# A nanobody against archaeal V-type ATP synthase subunit F

The target is subunit F of an archaeal V-type ATP synthase: MNKMAVIGDSETVLPYKAFGFMTFSTTSAECDGIIRKLMSDEEYRIIFIMEEYAEALRDVLKELRASERTFPIVIEVPGIRGSKGNGQEKIKKIVERAVGMDIFSKED

The starting nanobody, numbered sequentially like the target, is: EVKLVESGGGLVQPGGSLRLSCAASGSISRFFVMGWYRQTPGKQRDLVADIYSDGRKKYGDSVKGRFTISRDNTKNTVYLQMNSLKPEDTAVYYCYGLEPNKGIYWGQGTQVTVSS

Folding the sequences together gives this model.
Amino acid sequence: MNKMAVIGDSETVLPYKAFGFMTFSTTSAECDGIIRKLMSDEEYRIIFIMEEYAEALRDVLKELRASERTFPIVIEVPGIRGSKGNGQEKIKKIVERAVGMDIFSKED
Amino acid sequence: EVKLVESGGGLVQPGGSLRLSCAASGSISRFFVMGWYRQTPGKQRDLVADIYSDGRKKYGDSVKGRFTISRDNTKNTVYLQMNSLKPEDTAVYYCYGLEPNKGIYWGQGTQVTVSS
Repeated sequence: MNKMAVIGDSETVLPYKAFGFMTFSTTSAECDGIIRKLMSDEEYRIIFIMEEYAEALRDVLKELRASERTFPIVIEVPGIRGSKGNGQEKIKKIVERAVGMDIFSKED
Repeated sequence: EVKLVESGGGLVQPGGSLRLSCAASGSISRFFVMGWYRQTPGKQRDLVADIYSDGRKKYGDSVKGRFTISRDNTKNTVYLQMNSLKPEDTAVYYCYGLEPNKGIYWGQGTQVTVSS
């Protein structure tokens, strides 16, 4: 119930290992199946998805929003090929924001 | 690095049975879920069955009640028992495993053909 995951291409997900994330390198064609497995496991409180895969995940995210589940919290993150990049500083800010959301969820 | 090798595919008449095996070259305890997908030409892979590390099983709607997934941790093998086979079950069957901090591993596939 306290795991964090990130789903994306290998270059995007790799830096998140340093922040304690379980990484899942995949493609847009496979990512729907992977996130559904993670949601079935219920160990993950936070799941990051590479924003370039968000369209492929539209249906599963809609199902999650319609459910009464509090977790996982799903957050889109920029891919490393994106115009803004995923430098160390940017990743740290993304993680800090997600931790704040997680703390807020624990407090009801 | 773990490799997954399927076996047990073949030609069978409607109503028949086949048992597929997926042998891993290493410990299957590394996967939090293993299972089977199938694919017909021109279509995406469809979920057939999952078995989670905690023993939970899930099945695709079209195979529920006819197929059974199981595993043998001592042989590092996952099985798919397929009963009451129909022509609609004709496909290439792929074993897979999902490893945290890595991703998904696929076998090469084994052909199952159900023909009258």

All structures and effects described here are predictions from a structural model, unverified by measurement.

## Tyrosines beside the target's K37 and S40

Introducing Y96F into the binder's CDR3 lowers its predicted affinity. Either ring rests against the target's K37, but the surroundings change: the binder's Y37 starts packing on that lysine and its D50 stops. The missing hydroxyl may help organize this cluster. The starting design remains the reference, the best design so far.

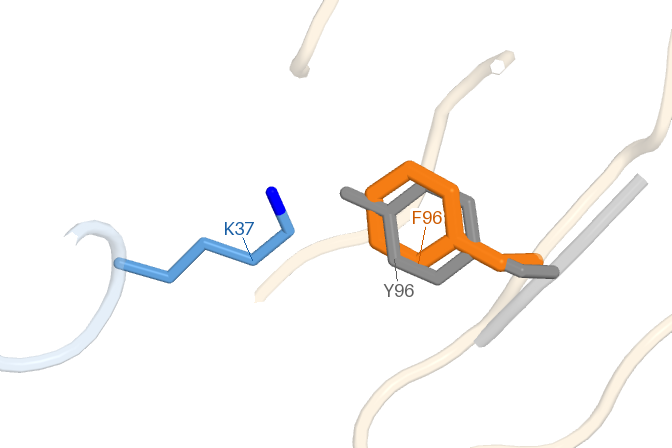
Y96F beside the target's K37, with the old side chain gray, the new one orange and target residues blue. These views use one predicted model apiece and draw its polar contacts as dashes; the text goes by what most predictions agree on, which may be fewer bonds.

The next candidate is Y52E, in CDR2, and the computed verdict is strongly destabilizing for binding. The tyrosine lies against the target's S40, while the mutant cannot be placed reliably. Glutamate gives up a broad ring and could bring negative charge too close to the target's D41.

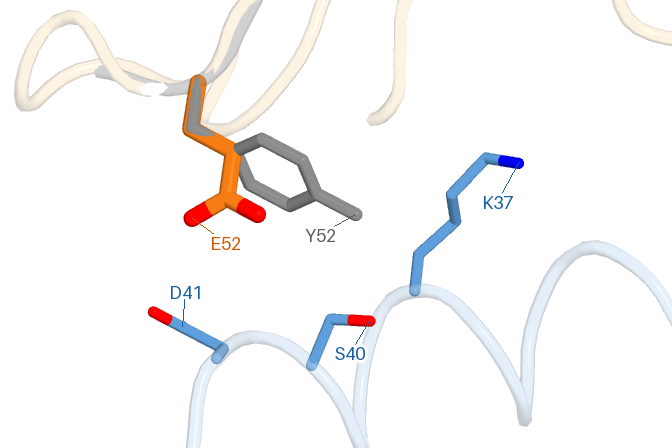
Y52E overlaid on the reference pose, with the target's K37, S40 and D41.

Y52G is likely very detrimental to binding. Glycine leaves no side chain to cover the target's S40, and no clear binding mode emerges. Since glycine is uncharged, repulsion cannot explain both results, and the tyrosine itself appears to matter.

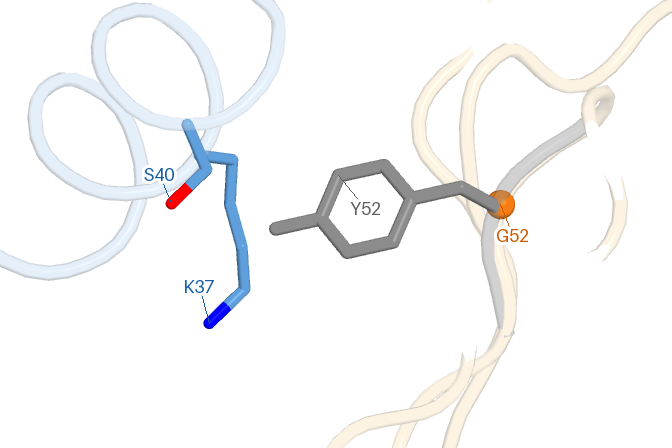
Y52G overlaid on the reference pose, with the target's K37 and S40.

## The three loops along the helix face

Summed up briefly, the prediction for F32L, P100G and I104L together is much worse. In the reference, CDR1's F32 meets the target's F24, K37, L38 and D41. In CDR3, P100 leans on the target's F24 and I104 grazes its E30. The candidate's position is uncertain. Glycine could loosen CDR3, but no mutation can be singled out.

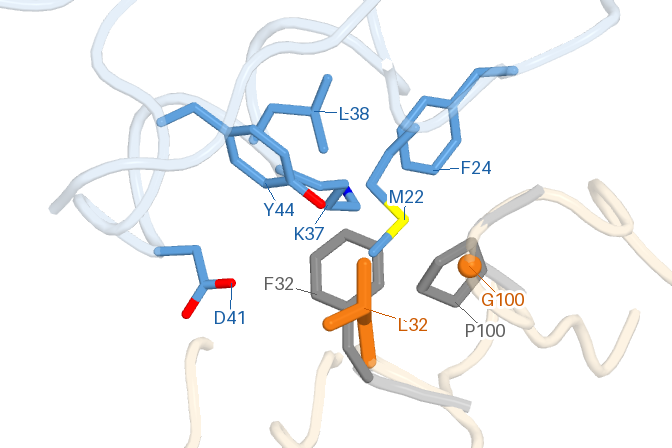
F32L and P100G overlaid on the reference pose, near the target's M22, F24, K37, L38 and D41.

Making D54S and R56K in CDR2 raises the predicted affinity. D54 has no lasting target contact, whereas serine hydrogen-bonds to the target's D41, plausibly a better neighbor for a hydroxyl than for another acid. K56 keeps arginine's hydrogen bond to the backbone of the target's S40, and the binder's P100 gains contact with the target's M22. The pair shares the credit and becomes the reference.

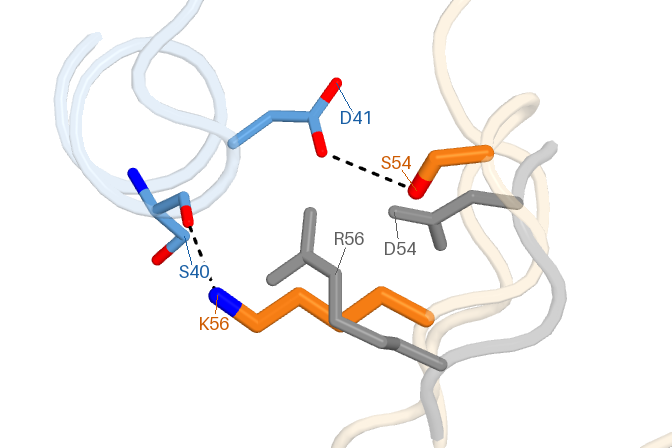
D54S and R56K beside the target's S40 and D41.

For F32L with Y52F, the modelled verdict is strongly destabilizing. In the new reference, F32 touches the target's K37, L38, D41 and Y44, and Y52 spans its K37, S40 and D41. Shrinking one side chain and stripping the other's hydroxyl leaves no dependable pose, and this candidate alone cannot say which is responsible.

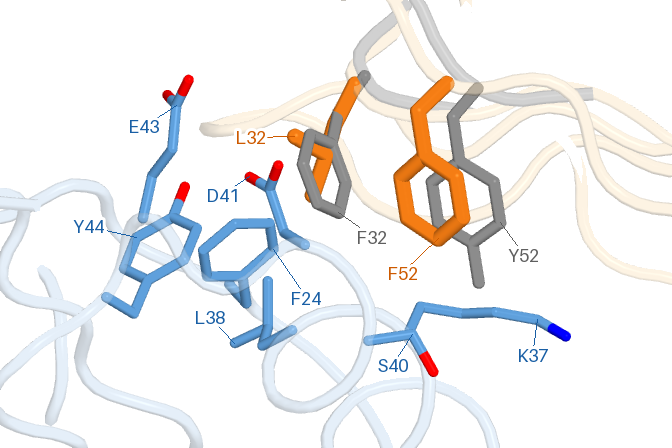
F32L and Y52F near the target's F24, K37, L38, S40, D41 and Y44.

Relative to the reference, S54V, N101K and I104E are likely to harm binding badly. Valine cannot make S54's hydrogen bond to the target's D41. CDR3's N101 packs on the target's K17 and M22 and hydrogen-bonds to the backbone of its T23. Lysine there could repel K17, as could glutamate at 104 the target's E30. These remain guesses, because the complex is poorly defined.

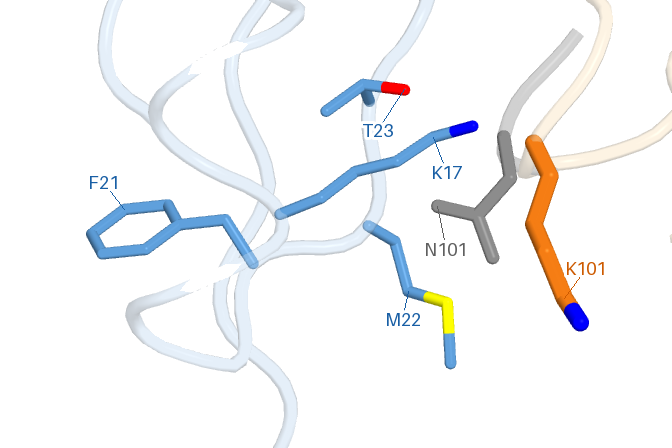
N101K overlaid on the reference pose, with the target's K17, F21, M22 and T23.

The short forecast for L98K with I104A is far worse. CDR3's L98 nestles against the target's F24, I34 and K37, while I104 only brushes its E30. The model finds no convincing placement. Putting a charge on that largely greasy patch seems the likelier problem, although the mutations are not separated.

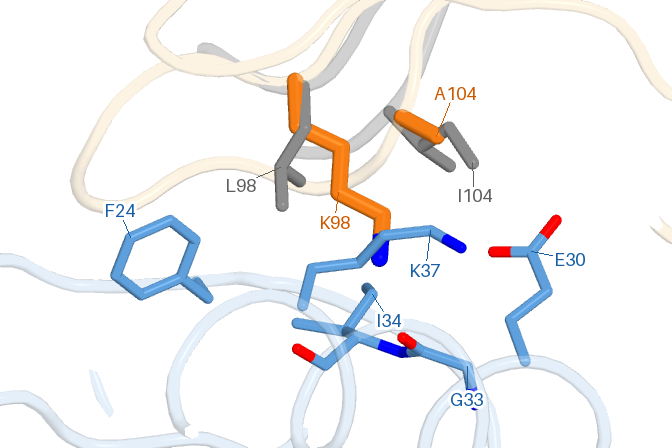
L98K and I104A overlaid on the reference pose, with the target's F24, E30, I34 and K37.

Introducing F32L by itself increases the computed affinity. Leucine keeps the target's D41 and Y44 but lets go of its K37 and L38, and the binder's K56 gains a salt bridge to the target's E42. The smaller side chain may let the loops settle differently. This becomes the reference, and it points to Y52F as the liability in the earlier pairing.

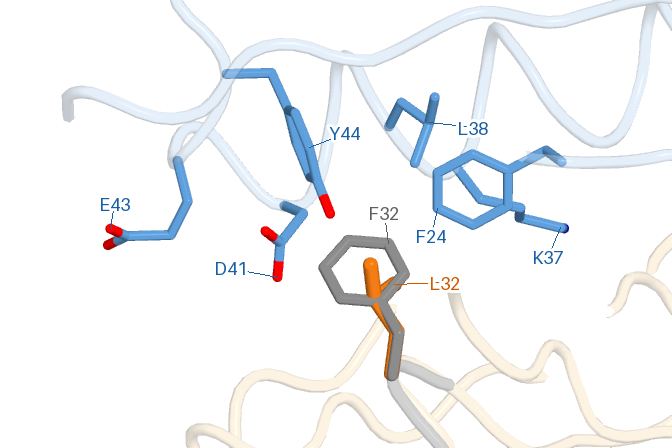
F32L near the target's F24, K37, L38, D41 and Y44.

## The patch around the target's I34

With I104L alone, the predicted verdict is strongly destabilizing. Where isoleucine skims the target's E30, leucine packs against both E30 and I34. But the binder shifts, so its L32 loses the target's Y44 and its N101 stops packing on the target's K17. Closer contact here apparently costs contact elsewhere.

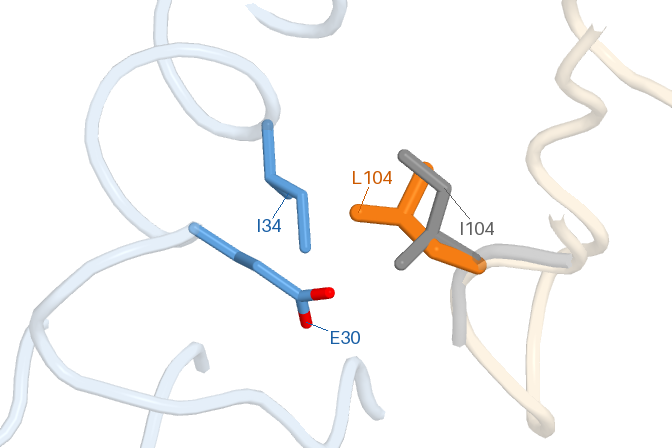
I104L beside the target's E30 and I34.

V33Y, K56M and L98W together are likely highly detrimental to binding. CDR1's V33 and CDR3's L98 both touch the target's K37, and large rings may crowd it. Methionine also lacks the charged tip that links K56 to the target's S40 backbone and E42. With no trustworthy pose, the causes stay entangled.

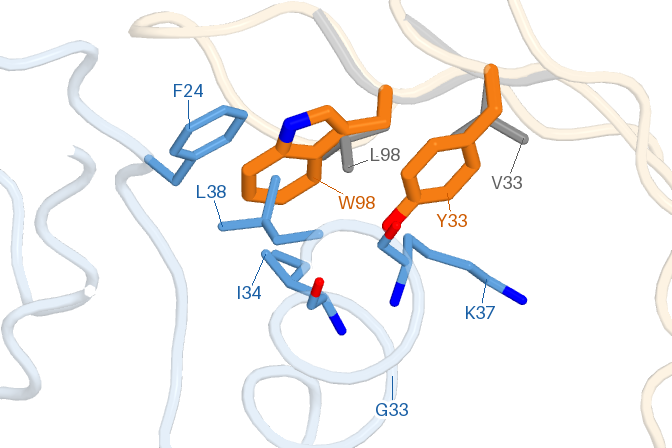
V33Y and L98W overlaid on the reference pose, with the target's F24, I34, K37 and L38.

In a word, the prediction for V33A, S53N and I104L is better. L104 again reaches the target's E30 and I34, and the binder's L32 picks up the target's F24. Alanine gives up valine's contact with the target's K37, and the binder's D50 stops packing on that lysine but keeps their salt bridge. Neither residue at 53 makes steady target contact.

Since I104L fares so poorly alone, its value seems to depend on one or both companions. Perhaps the smaller A33 leaves room to accommodate it. All three mutations enter the reference.

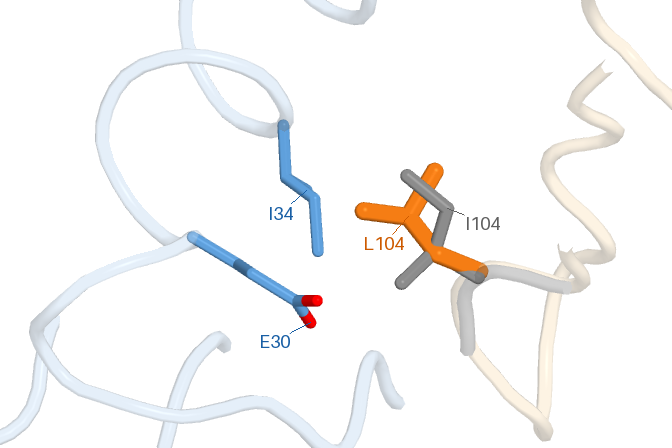
I104L beside the target's E30 and I34.

## The strand edge and the groups around K37

Adding Y96W, N101K and G103D sharply lowers the predicted affinity, and the arrangement becomes unclear. Tryptophan adds bulk beside the target's K37, lysine replaces the asparagine that bonds to its T23, and aspartate adds a charge where G103 grazes its S25. Any of these could contribute.

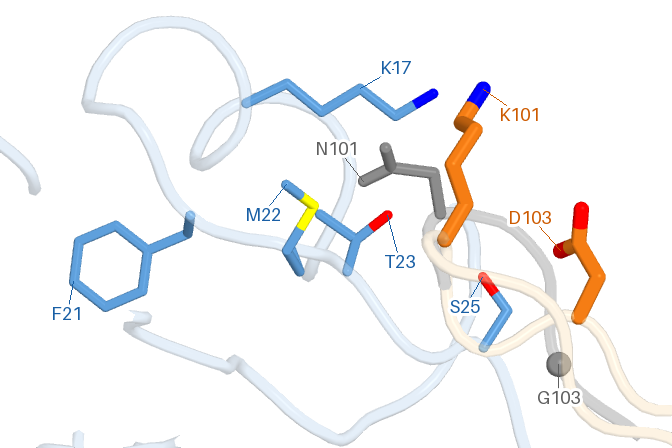
N101K and G103D overlaid on the reference pose, with the target's K17, M22, T23 and S25.

N101T receives a computed verdict of strongly destabilizing, with no reliable pose. N101 holds the target's T23 backbone through both its own backbone and its side chain, while resting on K17 and M22. Threonine is polar too, but shorter and branched, so the site probably needs asparagine's particular geometry.

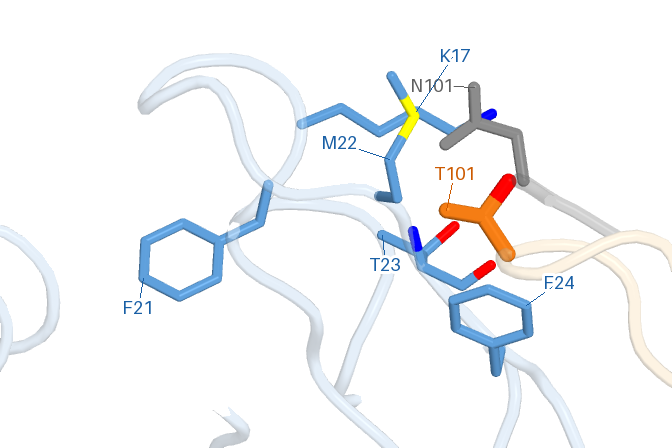
N101T overlaid on the reference pose, with the target's K17, M22, T23 and F24.

D50E, Y96P and L104Y are likely to weaken binding severely. Glutamate lengthens the acid that pairs with the target's K37, proline removes a ring from that same lysine, and tyrosine enlarges the residue against the target's E30 and I34. The model cannot settle on a complex, so the blame cannot be divided.

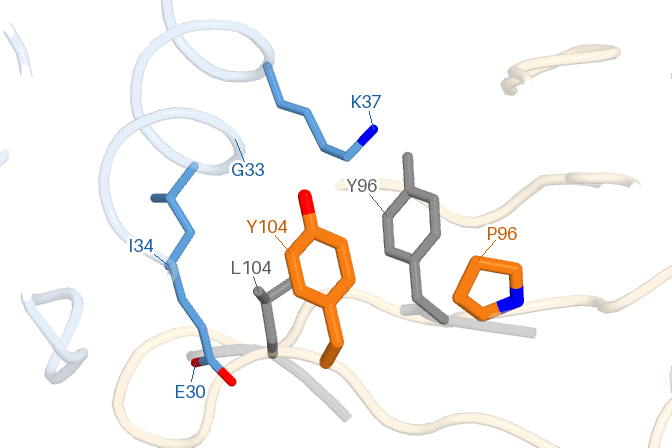
Y96P and L104Y near the target's E30, G33, I34 and K37.

The outlook for L32I, D50G and Y52W, put briefly, is much worse. Glycine cannot form D50's salt bridge to the target's K37. Isoleucine reshapes the contact with the target's F24 and D41, and tryptophan enlarges the ring over its S40. The lost charge is a reasonable suspect, but the uncertain pose cannot confirm it.

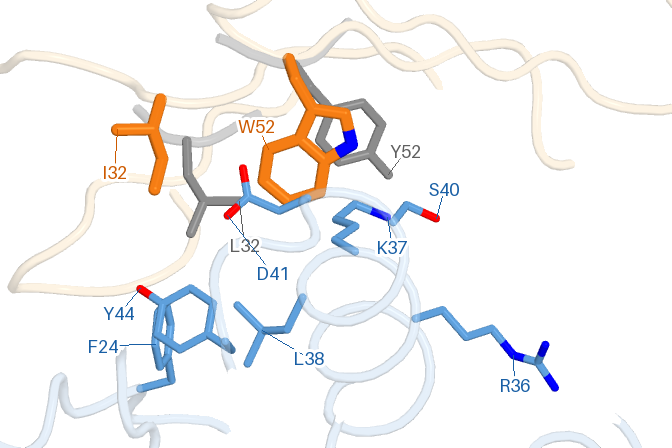
L32I and Y52W overlaid on the reference pose, with the target's F24, K37, S40 and D41.

Introducing G103S greatly reduces the modelled affinity and leaves the binder's placement unresolved. G103's faint contact with the target's S25 does not explain this. Glycine may permit a backbone shape that lets the neighboring K102 hydrogen-bond to S25, backbone to backbone.

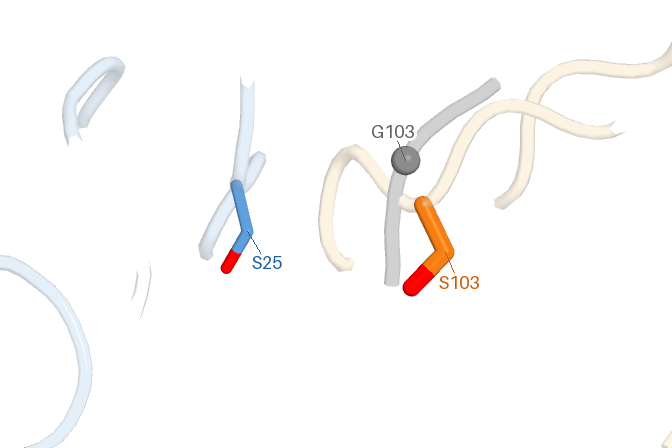
G103S overlaid on the reference pose, beside the target's S25.

For L32P, Y96V and G103R, the predicted verdict is strongly destabilizing, without a credible pose. Proline constrains CDR1 where leucine meets the target's F24 and D41, and valine offers less cover for its K37. Arginine removes the glycine that already appears hard to replace, though the other mutations may matter too.

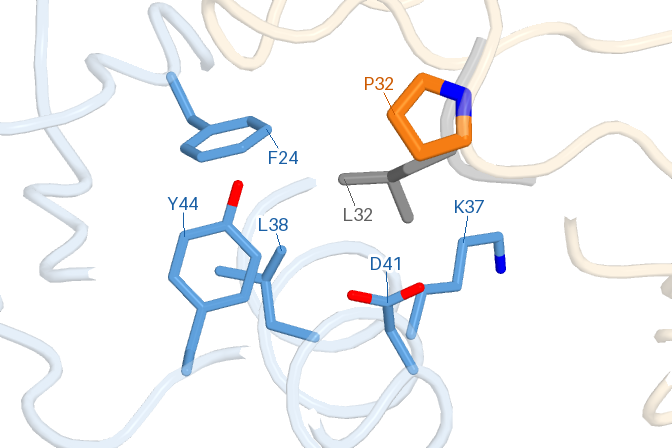
L32P overlaid on the reference pose, with the target's F24, K37, L38, D41 and Y44.

## The whole interface

The best design carries F32L, V33A, S53N, D54S, R56K and I104L. It is predicted to bind far better than the start, with a confidently modelled interface: EVKLVESGGGLVQPGGSLRLSCAASGSISRFLAMGWYRQTPGKQRDLVADIYNSGKKKYGDSVKGRFTISRDNTKNTVYLQMNSLKPEDTAVYYCYGLEPNKGLYWGQGTQVTVSS

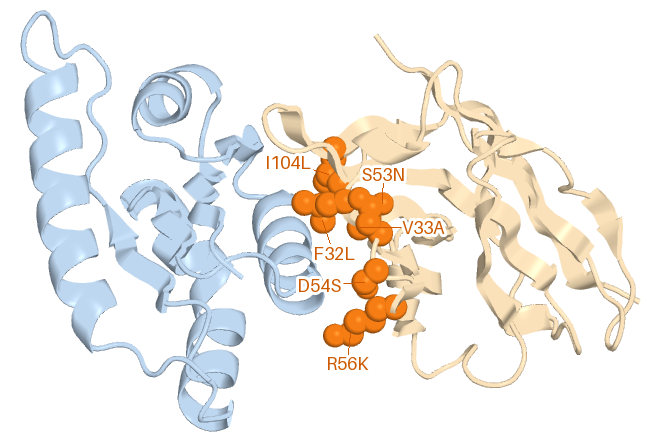
The final complex, with the target pale blue, the binder pale orange and side chains that differ from the start as orange spheres.

The predictions favor surrounding the target's K37 with complementary groups: the binder's D50 for a salt bridge, its framework Y37 for a hydrogen bond, and Y52, Y96 and L98 for packing. Keep tyrosine at 52 and 96, where even phenylalanine appears costly.

On the target's F24 and I34, they favor moderate nonpolar side chains at binder positions 32, 98, 100 and 104, with L104 accompanied by A33 and N53. At the polar rim, the binder's K56 and K58 hydrogen-bond to the target's S40, K56 also pairs with its E42, and framework W106 bonds to its E30. S54 arrives alongside K56, although its own bond to the target's D41 is not evident in the final complex.

Along the target's T23 to S25 strand, the predictions favor preserving the backbone pairing of the binder's N101 and K102, with asparagine at 101 and glycine at 103. Avoid replacing those two, and be wary of bulkier rings near the target's K37 or new charges on its nonpolar patch, although these last warnings rest on combined mutations.